# Design review: a nanobody against a GyrI-like protein

The target is a GyrI-like small molecule binding domain-containing protein from Bacillota: MYFRYHVNYDSPKTGQPVGLFVAVWHLVGKCLTEEETQEYWKNRKYFEEALPIPPFYSDGNTIGAVTWFKNNDKTSKLVNKLEFYFRMLKKYNVSVEVTETDSPGKIIYEDDYQVGVVASDIEK

The starting nanobody is: QVQLQESGGGLVQAGGSLRLSCAASGRTSSIYETGWFRQAPGKEREFVAAITGDGSVTKYVDSVKGRFTISRDNSKNTVYLEMNSLKPEDTAVYYCGAALKKGLLSSIPKNYDYWGQGTQVTVSS

Computed backbone of the complex, before any changes:
């Protein structure tokens, strides 16, 4: 069982709804105040230290992978740290949904927290 | 203790729209999740949609995605379910439930601690 927080617009790179982290990144330099931008960088640093960085990011994610959280105790603690992201998207009127699935796509990367998947013939 | 009251049900032709309301009273600050469920005669109560107490995250069953919208008005302690493009198979008694525990917006009725009395939605063909 995997879950993903996402918004209602698609990434041209992946063809999938944009994920939570990227959606807030889209607000940086566009909508966020200076104080909110400082808070963004603090939260980004936290998650860069708390989550392994999938290797497909080293070449700019040319394969167009999407990450999904595993539903376990480790990710439950991380979800509690997502408050800033939910608050920013709500403040700037960007809707957030959560989706759960047993079949997120073709798994090309896995760690204790997440899987990285690519699209195969399966549409969501 | 929390009390929930649904309203906004009725009879509508297929393709029509309704907006359901779930008004909460009592210790409403304890509510972490509010969900809409529905039950047709002879069927189990099924999940429709849920929203977090602050309104920041939503969840929908696949059969209603794009047609139904859950929202909340924090100033009125009220959660809404806007239902568009209604179909005869949407006919059911709609219940709202409140959960006092945070989760992934549960689709399981047993995870909800309080329930309203329900409001009938009937969609004629």
């Amino acid at each position: 069982m995997y879950f993903r927080y996402h918004v209602n617009y698609d990434s041209p790179k992946t063809g999938q709804p944009v994920g939570l982290f990227v959606a807030v990144w889209h607000l940086v330099g566009k909508c966020l105040t200076e104080e909110e931008t400082q808070e963004y960088w603090k939260n980004r640093k936290y998650f860069e230290e708390a989550l392994p960085i999938p290797p497909f990011y080293s070449d700019g994610n040319t394969i167009g992978a999407v990450t999904w959280f595993k539903n376990n105790d480790k990710t439950s603690k991380l979800v509690n740290k997502l408050e800033f992201y939910f608050r920013m998207l709500k403040k700037y009127n960007v809707s957030v949904e959560v989706t759960e699935t047993d079949s997120p796509g073709k798994i090309i990367y896995e760690d204790d927290y997440q899987v990285g998947v690519v699209a195969s013939d399966i549409e969501k | 203790q929390v009390q929930l009251q649904e309203s906004g049900g009725g009879l509508v032709q297929a393709g029509g729209s309704l907006r359901l309301s779930c008004a909460a009273s009592g210790r409403t600050s304890s509510i972490y999740e509010t969900g809409w469920f529905r039950q047709a005669p002879g069927k189990e109560r099924e999940f429709v949609a849920a929203i977090t107490g602050d309104g920041s995250v939503t969840k929908y069953v696949d059969s209603v995605k794009g047609r139904f919208t859950i929202s909340r008005d924090n100033s009125k302690n009220t959660v809404y379910l806007e239902m568009n493009s209604l179909k005869p198979e949407d006919t059911a008694v709609y219940y709202c439930g409140a959960a006092l525990k945070k989760g992934l917006l549960s689709s399981i009725p047993k995870n909800y601690d309080y329930w309203g009395q329900g409001t009938q939605v009937t969609v004629s063909s």

The site on the target combines strand residues (Phe3, Tyr5 and Val96 to Glu100), helical residues (Val79, Glu83, Phe86, Arg87 and Lys90) and the loop residue Asn71. In the starting design, the nanobody's CDR2 pairs its backbone with target Val96 and Val98, while CDR3 reaches target Phe3.

All structures and binding outcomes here come from computation, not experiment. Numbering is sequential along each chain and follows no antibody scheme. Every mutation is in the nanobody, and each design is made from, and compared with, the best design so far.

1. Valine 57 to leucine and lysine 59 to glutamine, both in CDR2, sharply decrease predicted affinity. Val57 originally lies against target Tyr5, Phe86, Glu97 and Val98, and Lys59 forms a salt bridge with target Glu100. The mutant has no reliable pose, so crowding by leucine and loss of the charge pair are only possible explanations.

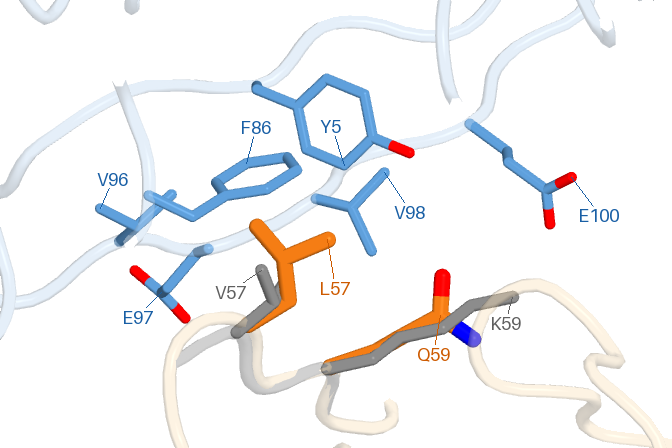
Valine 57 to leucine and lysine 59 to glutamine on the earlier pose, with old side chains gray, new ones orange, and target residues including Tyr5, Phe86 and Glu100 blue. The close-ups each come from a single predicted structure, whose polar contacts are dashed; the text follows the consensus of the predictions, so the two can differ.

2. With lysine 59 to tyrosine and, in CDR3, leucine 104 to alanine, predicted affinity decreases greatly. No dependable complex emerges. Tyrosine cannot keep the salt bridge to target Glu100, and alanine may be too short to replace Leu104 against target Phe3.

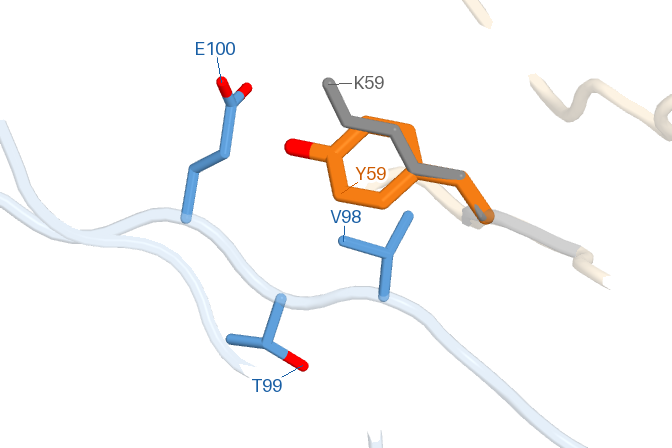
Lysine 59 to tyrosine on the earlier pose, beside target Val98, Thr99 and Glu100.

3. Serine 56 to tryptophan and valine 57 to methionine increase predicted affinity, and both carry forward. Ser56 only grazes the target, whereas Trp56 rests against target Phe86, Leu89, Lys90 and Val96 and hydrogen-bonds to the backbone of Val94 and Val96. Met57 keeps target Phe86 and Val98, trading Tyr5 and Glu97 for Val96. As the pose shifts, nanobody Asp54 pairs with target Lys90, nanobody Tyr60 gains backbone bonds to the target strand, and Leu104 leaves target Phe3. Extra nonpolar burial and strand pairing probably both contribute.

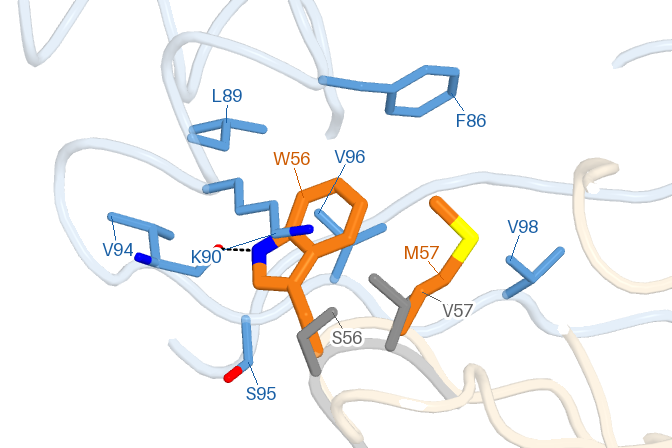
Serine 56 to tryptophan and valine 57 to methionine in the new pose, near target Phe86, Leu89, Lys90 and Val96.

4. Tryptophan 56 to glutamine, threonine 58 to tyrosine and leucine 104 to tryptophan bring a large decrease in predicted affinity. The nanobody cannot be placed with confidence. Glutamine gives up the ring lying on the target helix, and tyrosine may disturb the backbone bonds between Thr58 and target Val96 and Val98. Leu104 has only glancing contacts to lose.

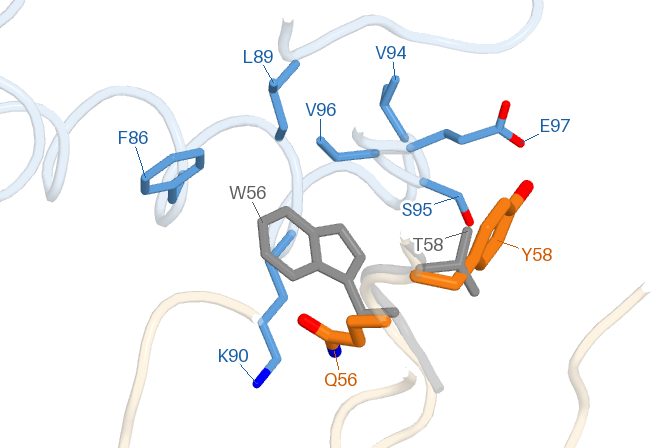
Tryptophan 56 to glutamine and threonine 58 to tyrosine on the earlier pose, near target Phe86, Lys90 and Val96.

5. This design combines tryptophan 56 to tyrosine, methionine 57 to tryptophan, threonine 58 to methionine and lysine 59 to phenylalanine. Predicted affinity decreases steeply, and the pose is uncertain. Four bulky neighbours may fit poorly along the target strand, and phenylalanine offers target Glu100 no positive charge.

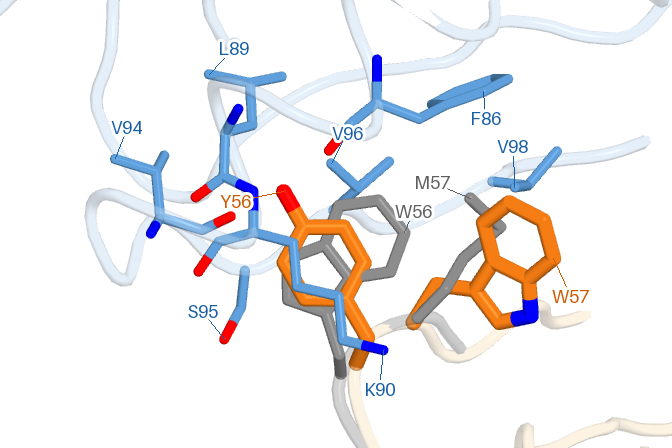
Tryptophan 56 to tyrosine and methionine 57 to tryptophan on the earlier pose, near target Phe86, Lys90 and Val98.

6. After glutamate 33 to glutamine, glycine 55 to tyrosine and methionine 57 to valine, predicted affinity increases, and all three are kept. Where Gly55 has no lasting contact, Tyr55 lies across target Glu83, Phe86, Arg87 and Lys90 and hydrogen-bonds to Glu83. Val57 regains target Tyr5, while position 33 in CDR1 stays out of steady contact. The pose shifts, bringing nanobody Leu104 onto target Phe3 and Leu105 onto target Val98, although Asp54 loses its salt bridge and Trp56 retains only target Lys90. The tyrosine's coverage of the helix is a plausible contributor, but it is not tested alone.

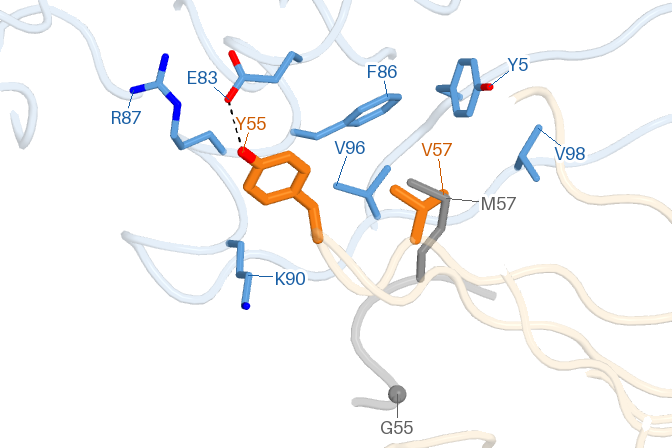
Methionine 57 to valine and glycine 55 to tyrosine, with target Tyr5, Glu83, Phe86, Arg87 and Lys90.

7. Aspartate 54 to serine and leucine 105 to phenylalanine decrease predicted affinity by a wide margin. Position 54 loses a faint contact with target Lys90. Phe105 exchanges target Val98 for Met1, Phe3, Asn71 and Glu100, and nanobody Ser106 and Ser107 now hydrogen-bond to that glutamate. However, nanobody Lys59 loses its salt bridge to it, and framework Lys65 loses its bonds to target Glu97 and Thr99. The new contacts seem a poor trade for these charge pairs.

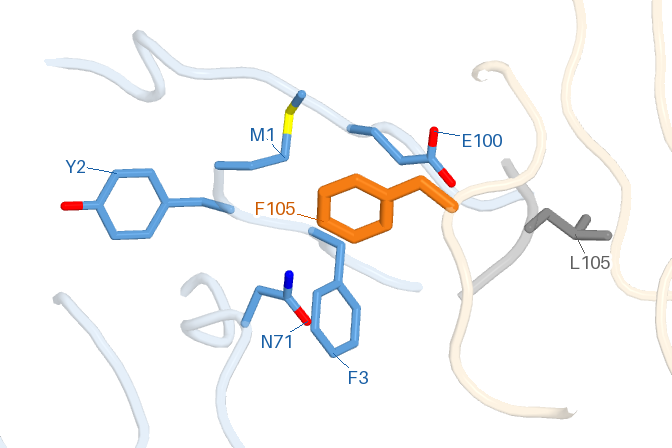
Leucine 105 to phenylalanine in the new pose, among target Met1, Phe3, Asn71 and Glu100.

8. The mutations are aspartate 54 to histidine, valine 57 to isoleucine and serine 107 to asparagine, and predicted affinity decreases sharply. Ile57 meets the same target residues as valine (Tyr5, Phe86 and Val96), position 107 still just brushes target Glu100, and position 54 loses only its marginal contact with target Lys90. The contacts do not explain so large a drop.

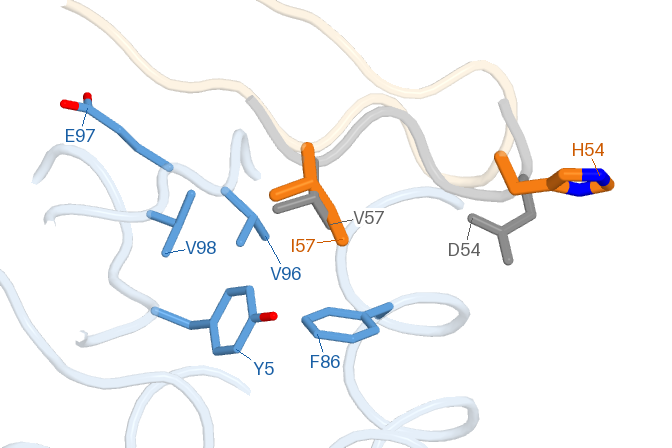
Valine 57 to isoleucine and aspartate 54 to histidine, with target Tyr5, Phe86 and Val96.

9. Aspartate 54 to alanine, leucine 104 to aspartate and leucine 105 to phenylalanine greatly decrease predicted affinity. No trustworthy pose remains. Aspartate would put a charge where leucine covers the nonpolar ring of target Phe3, and phenylalanine may again fail to replace leucine on target Val98.

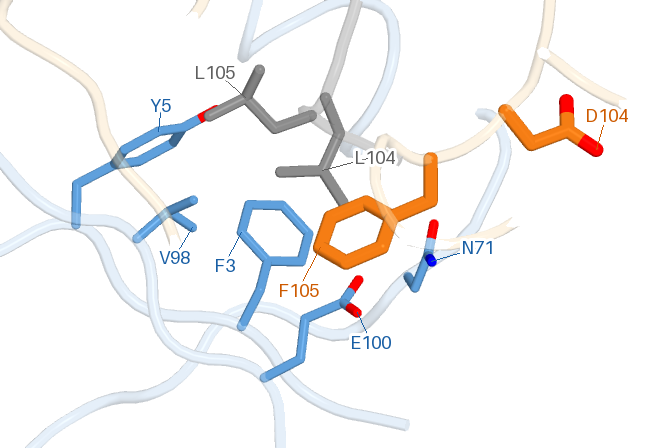
Leucine 104 to aspartate and leucine 105 to phenylalanine on the earlier pose, near target Phe3, Asn71 and Val98.

10. With tryptophan 56 to glutamate, leucine 104 to phenylalanine and leucine 105 to isoleucine, predicted affinity decreases. Glu56 adds a salt bridge to target Lys90, Phe104 extends from target Phe3 to Ser76 and Val79, and Ile105 stays on target Val98. These contacts give no clear reason for the loss, though an exposed salt bridge often barely repays the cost of displacing water.

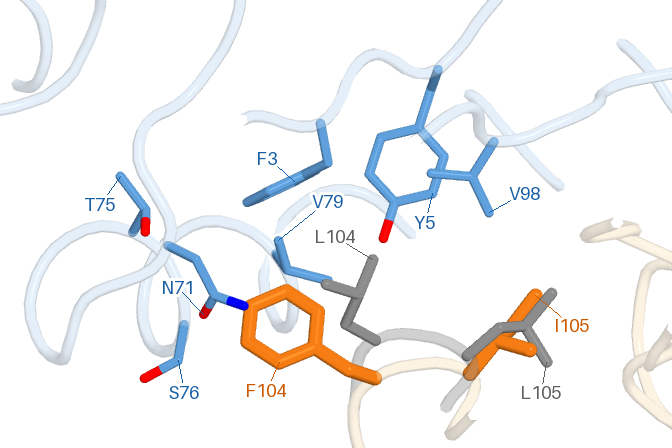
Leucine 104 to phenylalanine and leucine 105 to isoleucine, with target Phe3, Ser76, Val79 and Val98.

11. Tyrosine 55 to glycine, tryptophan 56 to serine, leucine 100 to threonine and leucine 105 to valine produce a large decrease in predicted affinity. The binding mode is unresolved. Removing the tyrosine from the target helix is a likely cause, and valine may reach target Val98 less well. Nanobody Leu100 has no steady contact to lose.

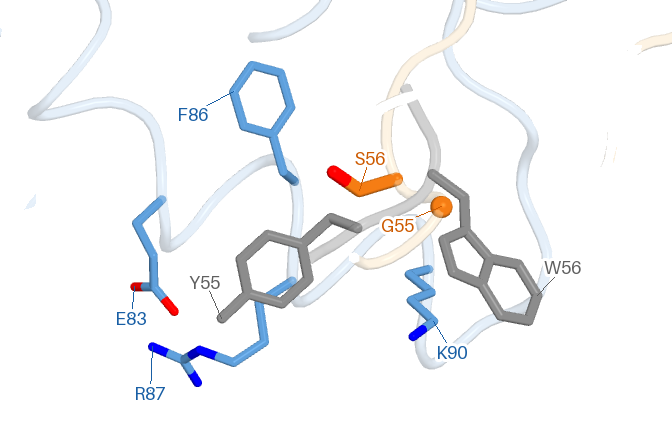
Tyrosine 55 to glycine and tryptophan 56 to serine on the earlier pose, beside target Glu83, Phe86, Arg87 and Lys90.

12. Tyrosine 55 to aspartate is paired with tryptophan 56 to glutamine, and predicted affinity decreases steeply. Without a reliable pose the cause is uncertain, but aspartate would replace a ring that hydrogen-bonds to target Glu83 with a charge that repels it.

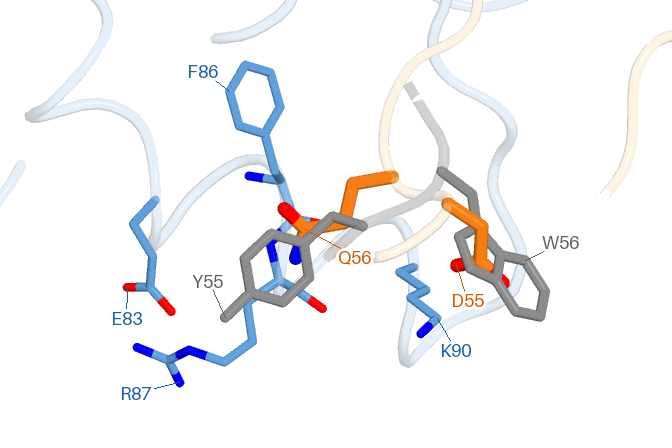
Tyrosine 55 to aspartate and tryptophan 56 to glutamine on the earlier pose, beside target Glu83, Phe86, Arg87 and Lys90.

13. Tryptophan 56 to leucine and valine 57 to methionine sharply decrease predicted affinity and leave the pose undetermined. Methionine is part of the gain in design 3, so its effect may depend on its neighbours. With Tyr55 present, compact valine may fit better against target Tyr5, Phe86 and Val96, although Leu56 beside target Lys90 could equally be responsible.

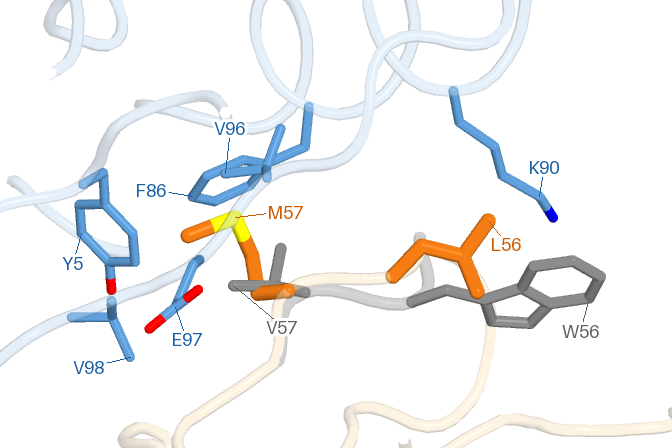
Valine 57 to methionine and tryptophan 56 to leucine on the earlier pose, near target Tyr5, Phe86, Lys90 and Val96.

14. This design combines glycine 53 to arginine, tryptophan 56 to serine, leucine 100 to valine and isoleucine 108 to proline. Predicted affinity increases, and all four carry forward. Ser56 replaces tryptophan's packing against target Lys90 with a hydrogen bond, so the large ring appears dispensable here. The other three positions make no steady target contact before or after. They may help shape CDR2 and CDR3, but no single mutation can be credited.

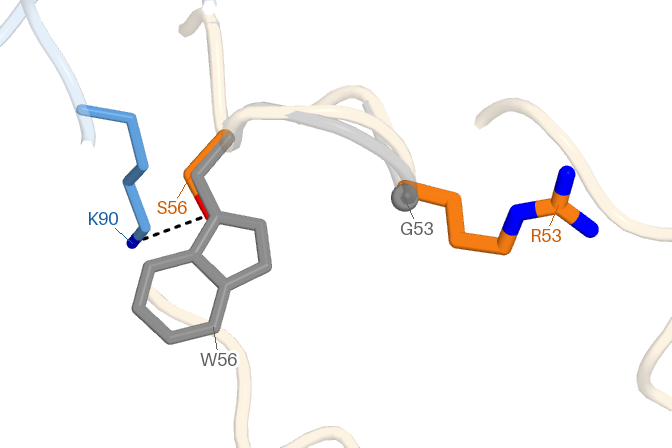
Tryptophan 56 to serine and glycine 53 to arginine, with target Lys90.

15. Following tyrosine 55 to phenylalanine and leucine 105 to tyrosine, predicted affinity decreases greatly. Phe55 covers the same helical residues but lacks the hydroxyl that bonds to target Glu83. Tyr105 leaves target Val98 for Asn71 and Glu100, hydrogen-bonding to Asn71. Either the missing hydroxyl or the lost valine contact could account for the result.

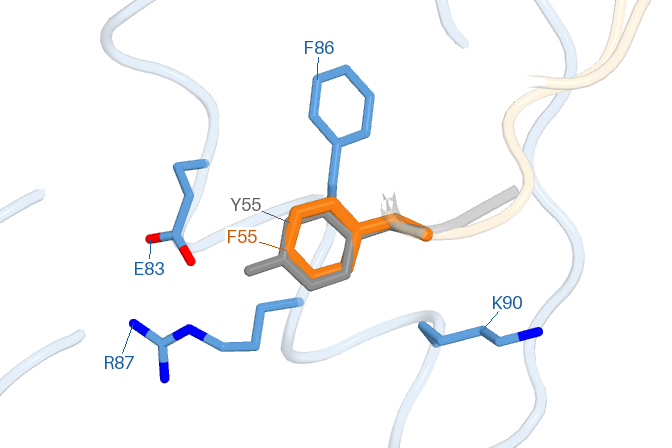
Tyrosine 55 to phenylalanine, with target Glu83, Phe86, Arg87 and Lys90.

16. Tyrosine 55 to lysine, serine 56 to aspartate and leucine 104 to isoleucine give a large decrease in predicted affinity. The complex cannot be modelled reliably. Lys55 would give up aromatic packing and bring positive charge near target Arg87 and Lys90, while the other mutations may alter the contacts with target Lys90 and Phe3.

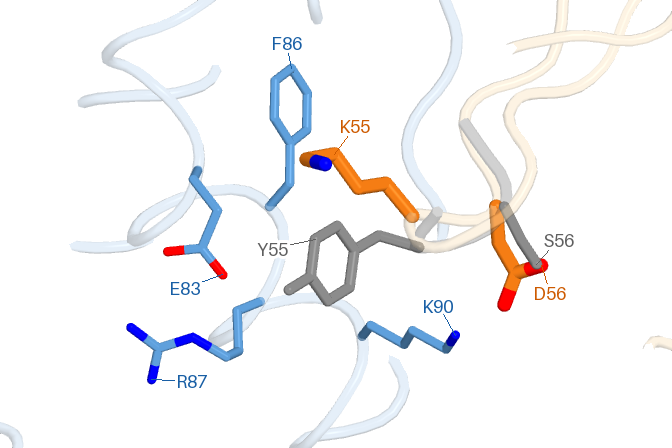
Tyrosine 55 to lysine and serine 56 to aspartate on the earlier pose, beside target Glu83, Phe86, Arg87 and Lys90.

Design 14 is the best overall, with a confidently modelled interface and much higher predicted affinity than the start. It differs from the start at Gln33, Arg53, Tyr55, Val100 and Pro108, of which only Tyr55 steadily contacts the target.

Its sequence is: QVQLQESGGGLVQAGGSLRLSCAASGRTSSIYQTGWFRQAPGKEREFVAAITRDYSVTKYVDSVKGRFTISRDNSKNTVYLEMNSLKPEDTAVYYCGAAVKKGLLSSPPKNYDYWGQGTQVTVSS

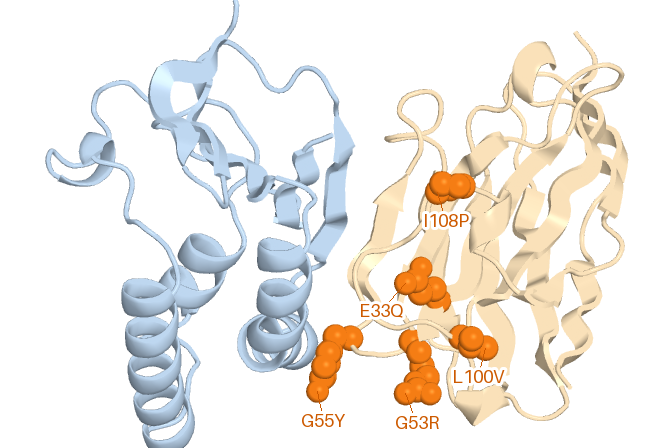
The final complex, with the target pale blue, the nanobody pale orange and side chains that differ from the start as orange spheres.

The predictions favor a binder that pairs with the target strand while covering the adjacent helix. In CDR2, that means tyrosine at 55, with its ring on the helix and its hydroxyl on target Glu83, and compact valine at 57 against target Tyr5, Phe86 and Val96. Serine suffices at 56 to engage target Lys90, and Thr58 supplies the backbone pairing. Nanobody Lys59 and Lys65 match target Glu100 and Glu97 respectively, with nanobody Tyr60 also resting on Glu97. In CDR3, leucines at 104 and 105 cover target Phe3 and Val98.

The predictions disfavor designs that replace Tyr55 or Lys59, add bulk at 58, put a charge at 104 or put an aromatic ring at 104 or 105. Every design replacing Asp54 also fares far worse, despite that residue's slight contact. Because mutations always come in groups, these preferences are patterns across designs rather than isolated effects.